Nanobody substitutions against a Dyadobacter PIN domain-containing protein

The nanobody covers a mostly helical face of a PIN domain-containing protein from Dyadobacter, where aromatic and aliphatic side chains lie beside charged and polar ones.

Target sequence: MSMIYFDTDVLVNFFVEQSREKHELAGRIYENASKKGSVFMSFLVLQELSFVLAKLNMPMSEVRDNVNALALLKPYSYQTGEYYRAVNLAERVGFQHFNDCLHTAISERHCDELITFNKADFSKIQLHTNLKITLL

Starting nanobody: EVQLVESGGGVVQPGGSLRLSCAASGSTFDYNEMAWYRQAPGKQRELVALILKSGLAISADSVKGRFTISRVNAKDTVYLQMNSLRPEDTALYYCYMKYLVDDDRIDYWGQGTLVTVSS

Backbone model:
């Protein structure tokens, strides 16, 4: 089964309409992947999403409901190997991008594709991985 | 005073498809969750799929990639599209709605619609 890693900012745009265009695109992409059973979830993404949604002033009950629903996808907890791979990537692109490197390392092992709106960071990371990274 | 009425159940061969519908009547405008649950003989009721207020839709692992929950724009009808049906999908399928008023949870259940998958 083909699996897609959703970077945190795609899910943020799904839940919060900061840009109509990005919100609608995130919705279409999520819906299509969900129908195929292709949505890959990691606790790293859930952790980041929880913080960002709260920071964007989403009501507490909505943050809980959204995060708890995504937890039904049995999120993956990364292992030591992915951590060291992320360090290797960060040595190339900078440790200020470590979380994006960790997203990439997890995706390399478990997914066929990572999808993101963060062109700035992932265009750098893209140069150091064979993972398909879709810059939206 | 919400009523949930399921329809679309029936007998189908393995590999077939069915579409279940749940029509909500009464004042249902701002529910937190709608879902499909199922209960096979001798088993506990289990979640099949849910859709949240946000539009987030999740299918349970057991039906991932085969069943999809969706809703119409008016939010008074939800569907369960069931593809690639298997004998183990045989169950009574229930529509469920969760509505939170302040800290009080209100749960609504339909009466169920039977799905039988047999060769």
């Amino acid at each position: 089964m083909s699996m897609i890693y959703f970077d945190t900012d795609v899910l943020v745009n799904f839940f919060v309409e900061q840009s109509r265009e990005k919100h609608e695109l995130a919705g279409r992409i999520y819906e299509n992947a969900s129908k195929k059973g292709s949505v890959f979830m990691s606790f790293l993404v859930l952790q980041e999403l929880s913080f960002v949604l709260a920071k964007l002033n989403m009501p507490m009950s909505e943050v809980r409901d959204n995060v708890n629903a995504l937890a039904l996808l049995k999120p993956y907890s990364y292992q030591t190997g992915e951590y060291y791979r992320a360090v290797n990537l960060a040595e190339r692109v900078g440790f200020q991008h470590f979380n994006d490197c960790l997203h990439t390392a997890i995706s390399e092992r478990h997914c066929d594709e990572l999808i993101t709106f963060n062109k700035a960071d992932f265009s750098k990371i893209q140069l150091h991985t064979n993972l398909k990274i879709t810059l939206l | 005073e919400v009523q949930l009425v399921e329809s679309g159940g029936g007998v189908v061969q393995p590999g077939g498809s069915l579409r279940l519908s749940c029509a909500a009547s009464g004042s249902t405008f701002d529910y937190n969750e709608m879902a499909w649950y199922r209960q096979a003989p001798g088993k506990q009721r289990e979640l099949v799929a849910l859709i949240l207020k946000s539009g987030l839709a999740i299918s349970a692992d057991s039906v991932k990639g085969r069943f999809t929950i969706s809703r119409v724009n008016a939010k008074d009808t939800v569907y369960l599209q069931m593809n690639s049906l298997r004998p183990e999908d045989t169950a009574l399928y229930y529509c469920y709605m969760k509505y939170l008023v302040d800290d009080d949870r209100i749960d609504y259940w339909g009466q169920g619609t039977l799905v039988t998958v047999s060769s």

Residues are numbered sequentially along each chain, without an antibody numbering scheme. At the outset, the binder's CDR2 loop lies across target Phe14, Phe15, Tyr30, Ala69, Leu70, Leu72 and Leu73. All structures and outcomes here are computed, with each substitution's effect inferred from a predicted complex rather than measured. Each variant is built on the running best and compared with it.

1. What does changing aspartate 102 to glycine in CDR3 do? Predicted binding is stronger, and this variant becomes the running best. Neither residue keeps a steady hold on the target, so the contacts do not explain the gain. Losing a negative charge or loosening the loop might matter.

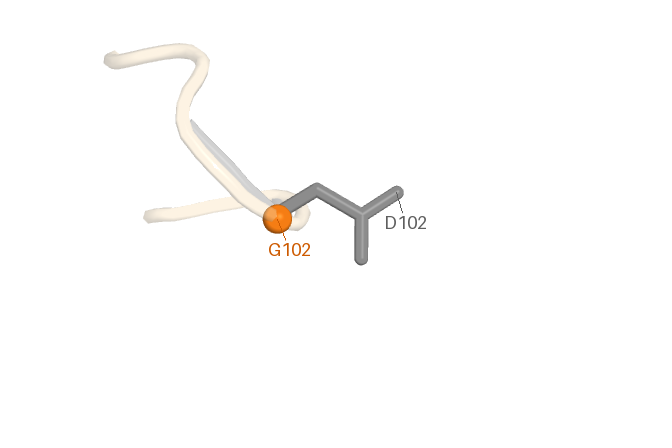
Aspartate 102 to glycine, with no target residue near enough to draw; close-ups show old side chains in gray, new ones in orange and target residues in blue. The close-ups each come from a single predicted structure, whose polar contacts are dashed; the description keeps to bonds found in a majority of the models.

2. How do alanine 57 to isoleucine and isoleucine 58 to valine in CDR2 fare alongside leucine 100 to threonine and valine 101 to arginine in CDR3? Predicted binding is weaker, so the set is dropped. Binder Val58 trades target Leu70 for Leu72, and binder Lys53 loses its salt bridge to target Glu62. Position 57 keeps its backbone hydrogen bond, and neither new CDR3 residue makes steady contact. The lost bridge may contribute, but no one substitution can be blamed.

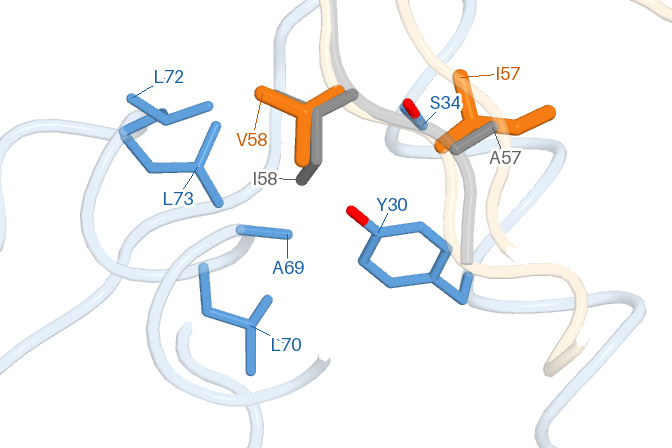
Isoleucine 58 to valine and alanine 57 to isoleucine, with target Tyr30, Ala69, Leu70 and Leu72.

3. What if CDR2 takes serine 54 to arginine, leucine 56 to isoleucine and alanine 57 to isoleucine? Predicted binding is much weaker. Binder Arg54 gains a salt bridge to target Glu62 but lacks the serine's hydrogen bond to Asn66. Binder Ile56 misses target Leu70, and the backbone at 57 switches from target Tyr30 to Ser34. Binder Asp61 also loses its bridge to target Lys74, suggesting that the whole binder sits differently.

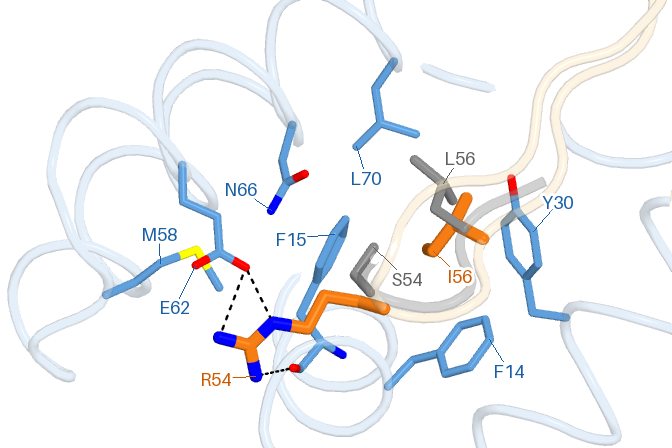
Leucine 56 to isoleucine and serine 54 to arginine, with target Phe15, Glu62, Asn66 and Leu70.

4. What comes of asparagine 32 to arginine in CDR1, leucine 52 to valine in CDR2 and lysine 98 to arginine in CDR3? Predicted binding is stronger, and all three carry forward. The asparagine only grazes target Asp65, whereas the longer, positive Arg32 forms a salt bridge with it and hydrogen-bonds to target Ser61. Binder Arg98 retains the lysine's bridge to Asp65, though it nears the like-charged target Arg64. Binder Val52 leaves Asp65 but stays on target Ala69, which binder Leu56 now reaches too. Better charge pairing is a plausible, unisolated cause.

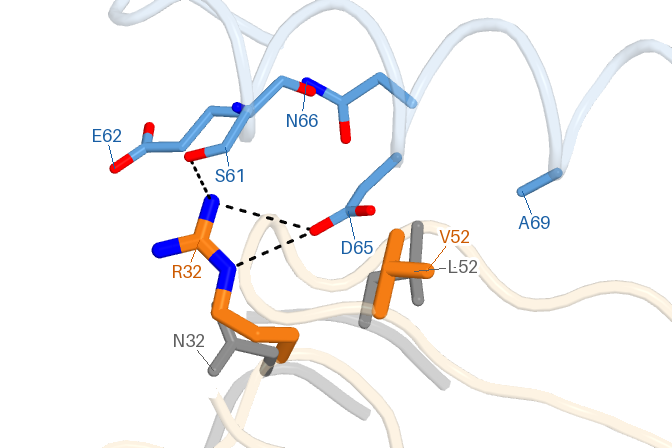
Leucine 52 to valine and asparagine 32 to arginine, with target Ser61, Asp65 and Ala69.

5. Does isoleucine 106 to tyrosine in CDR3 matter? Predicted binding is about the same, and the running best stands. Neither side chain steadily meets the target. A backbone hydrogen bond appears between binder Ala57 and target Ser34, without evident benefit.

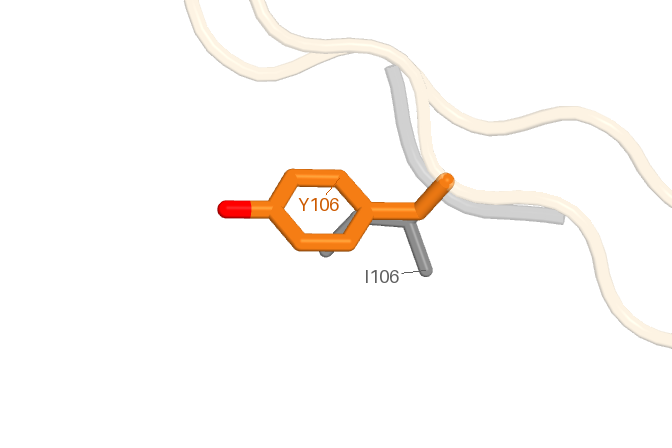
Isoleucine 106 to tyrosine, with no target residue within drawing range.

6. What about arginine 32 to glutamine, with lysine 53 to arginine and serine 54 to threonine in CDR2? Together they leave predicted binding far weaker. Binder Arg53 preserves the bridge to target Glu62. Neutral Gln32, however, gives up the bridge to target Asp65 and the hydrogen bond to Ser61, bonding instead to Asn66, which binder Thr54 releases. Losses at either 32 or 54 could be responsible.

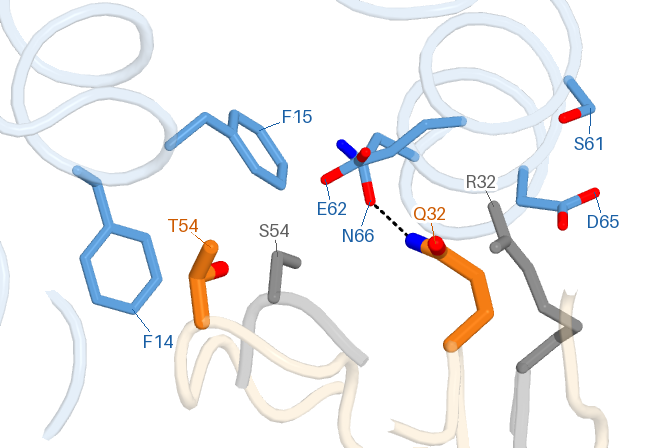
Arginine 32 to glutamine and serine 54 to threonine, with target Ser61, Asp65 and Asn66.

7. How does CDR2 respond to valine 52 to tyrosine, leucine 56 to tyrosine and isoleucine 58 to methionine? Predicted binding is much weaker. The model cannot place this variant reliably, so its contacts are unknown. All three original residues rest on target Ala69, and two added rings may crowd that area.

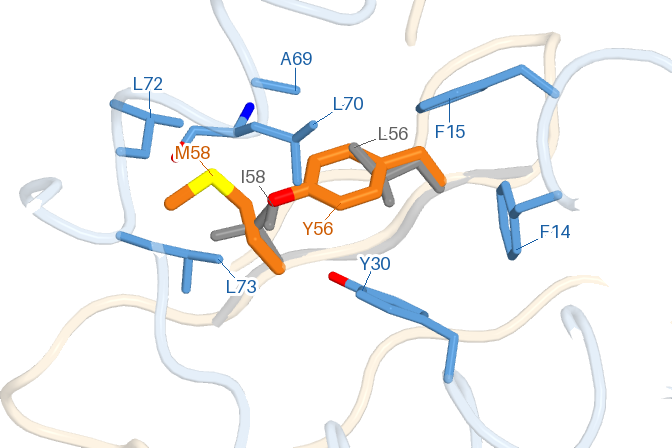
Leucine 56 to tyrosine and isoleucine 58 to methionine, laid onto the earlier pose beside target Phe14, Tyr30, Ala69 and Leu73.

8. What follows from serine 54 to tyrosine, leucine 56 to lysine, alanine 57 to valine and leucine 100 to isoleucine? The result is far weaker predicted binding, with no dependable arrangement of the complex. Lysine would bring a charge among the hydrophobic target residues surrounding the leucine, and tyrosine would add bulk beside target Phe15. Either could be costly.

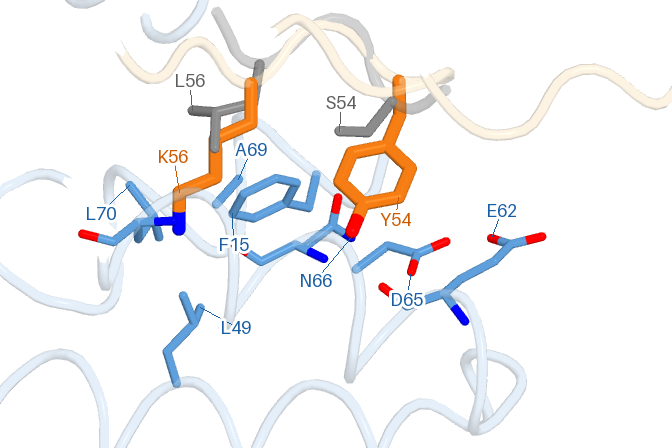
Leucine 56 to lysine and serine 54 to tyrosine, overlaid on the earlier pose near target Phe15, Asn66 and Leu70.

9. What does leucine 56 to tryptophan do alone? Predicted binding becomes much weaker, and the binder's placement is uncertain. The leucine nestles among target Phe14, Phe15, Tyr30, Ala69 and Leu70. Tryptophan is also hydrophobic, so its broad double ring is the likely problem.

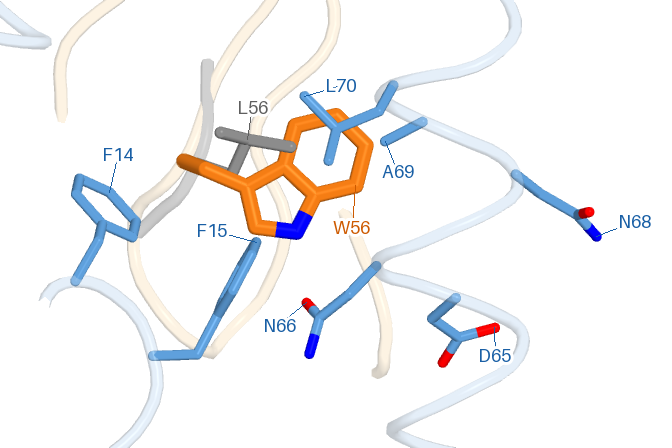
Leucine 56 to tryptophan, superposed on the earlier pose with target Phe14, Phe15, Ala69 and Leu70.

10. What happens with threonine 28 to isoleucine in CDR1, isoleucine 58 to valine, and arginine 105 to glutamate and isoleucine 106 to tyrosine in CDR3? Predicted binding is stronger, making this the running best. Binder Glu105 forms a salt bridge with target Arg64, where the arginine had no steady partner. Binder Val58 keeps target Leu73 but lets go of Ala69 and Leu70, while positions 28 and 106 remain without stable contacts. The charge reversal is the likeliest contributor, though it is never tested alone.

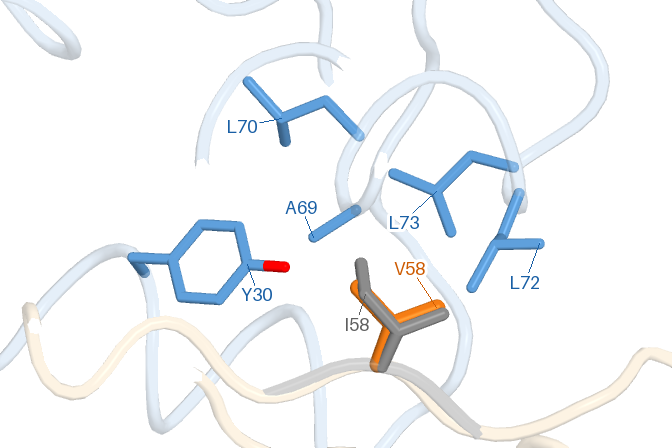
Isoleucine 58 to valine, with target Ala69, Leu70 and Leu73.

11. What is the effect of serine 54 to glutamate? Predicted binding is far weaker. The glutamate still touches target Phe15, but loses the hydrogen bond to Asn66 and puts a negative charge near Glu62. Binder Val52 and Leu56 both slip off target Ala69. Repulsion may compound the loss of a small side chain's close fit.

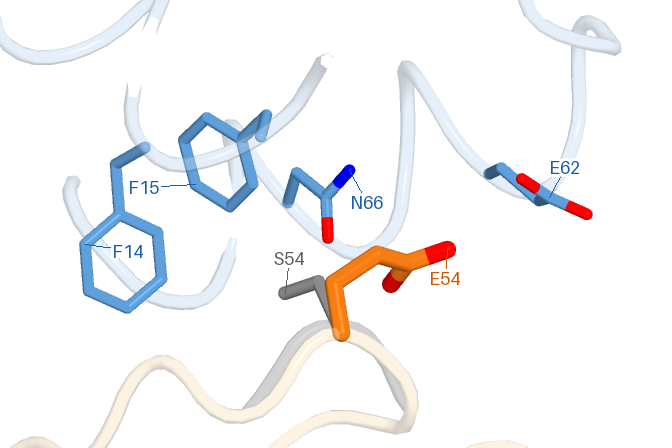
Serine 54 to glutamate, with target Phe15, Glu62 and Asn66.

12. And alanine 57 to methionine? Predicted binding is essentially unchanged, so alanine stays. Methionine adds packing against target Tyr30 and Glu31, and the hydrogen bond to Tyr30 persists. That bond uses the binder's backbone, which may explain the tolerance for a longer side chain.

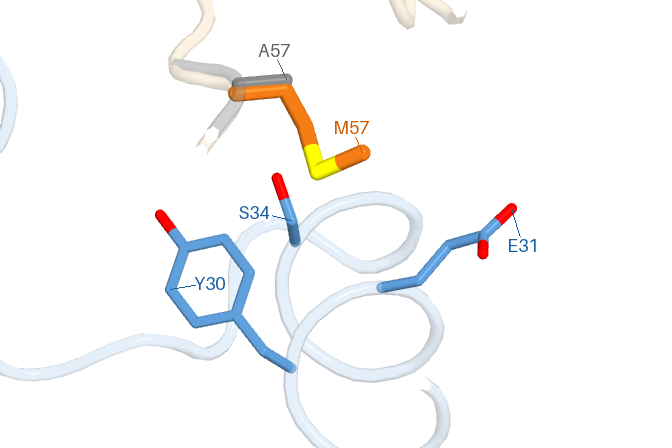
Alanine 57 to methionine, with target Tyr30, Glu31 and Ser34.

13. Where does leucine 56 to phenylalanine lead? It gives much weaker predicted binding. The ring touches the same target residues as leucine, and binder Val58 even gains target Leu72, so the contacts do not account for the drop. A flat ring may fit this hollow less well than a branched chain.

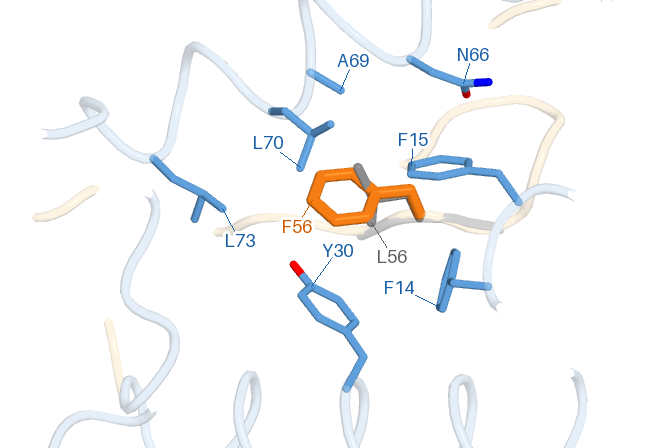
Leucine 56 to phenylalanine, with target Phe14, Phe15, Tyr30, Ala69 and Leu70.

14. How does serine 54 to phenylalanine compare? Predicted binding is far weaker. The ring rests against target Glu62, abandoning both the Phe15 contact and the Asn66 hydrogen bond, and binder Val52 loses target Ala69. Since an uncharged replacement also suffers, size and hydrogen bonding probably matter here beyond charge.

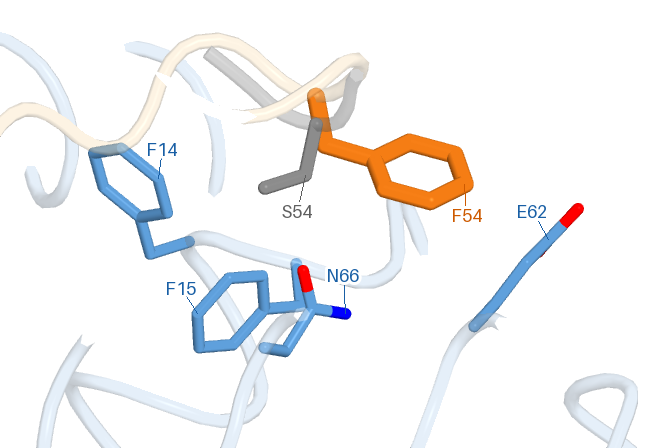
Serine 54 to phenylalanine, with target Phe15, Glu62 and Asn66.

15. What results from serine 54 to aspartate, glycine 55 to leucine, leucine 56 to isoleucine and valine 58 to isoleucine? Predicted binding is much weaker, and no trustworthy binding geometry emerges. Aspartate could face repulsion from target Glu62, and replacing the glycine that skims target Phe14 could distort CDR2, but these effects cannot be separated from the other changes.

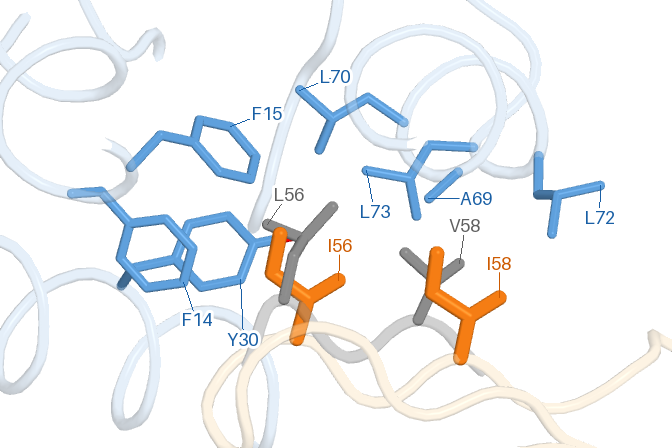
Leucine 56 to isoleucine and valine 58 to isoleucine, with target Phe14, Tyr30, Leu70 and Leu73.

16. What does leucine 56 to glutamate bring? Predicted binding is far weaker, with the binder's position unresolved. A carboxylate in the leucine's hydrophobic surroundings would have to shed water without a positive partner, a likely reason for the loss.

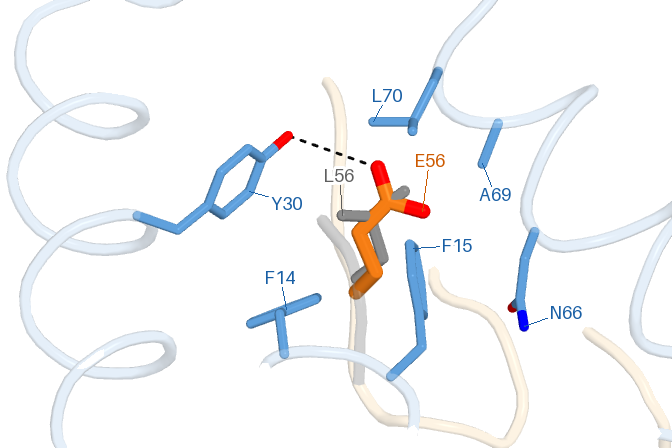
Leucine 56 to glutamate, with target Phe14, Phe15, Tyr30 and Leu70.

The best design overall is variant 10, which includes the substitutions of variants 1 and 4. Its interface is confidently modelled, and its predicted binding is much stronger than the starting nanobody's.

Final nanobody: EVQLVESGGGVVQPGGSLRLSCAASGSIFDYREMAWYRQAPGKQRELVALIVKSGLAVSADSVKGRFTISRVNAKDTVYLQMNSLRPEDTALYYCYMRYLVGDDEYDYWGQGTLVTVSS

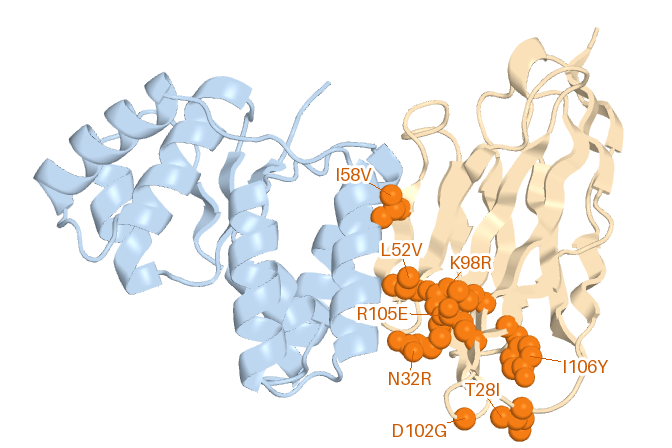
The whole final complex, with the target pale blue, the binder pale orange and side chains that differ from the start as orange spheres.

Against this target, the predictions favor a closely fitted CDR2. Binder position 56 suits leucine, set among target Phe14, Phe15, Tyr30, Ala69 and Leu70, and position 54 suits a small serine that hydrogen-bonds to target Asn66. Every variant altering either has much weaker predicted binding, so aromatic or charged replacements are best avoided at both. Binder position 57 contributes through its backbone and accepts alanine or methionine. Aliphatic binder residues at 47, 50, 52 and 58 cover target Ala69, Leu72 and Leu73.

Around this core, the predictions favor complementary charges: binder Arg32 and Arg98 against target Asp65, binder Lys53 against target Glu62, binder Glu105 against target Arg64, and binder Asp61 against target Lys74. None of these pairs is tested in isolation, but they suggest placing new charges at the polar rim while keeping extra bulk and charge out of the hydrophobic center.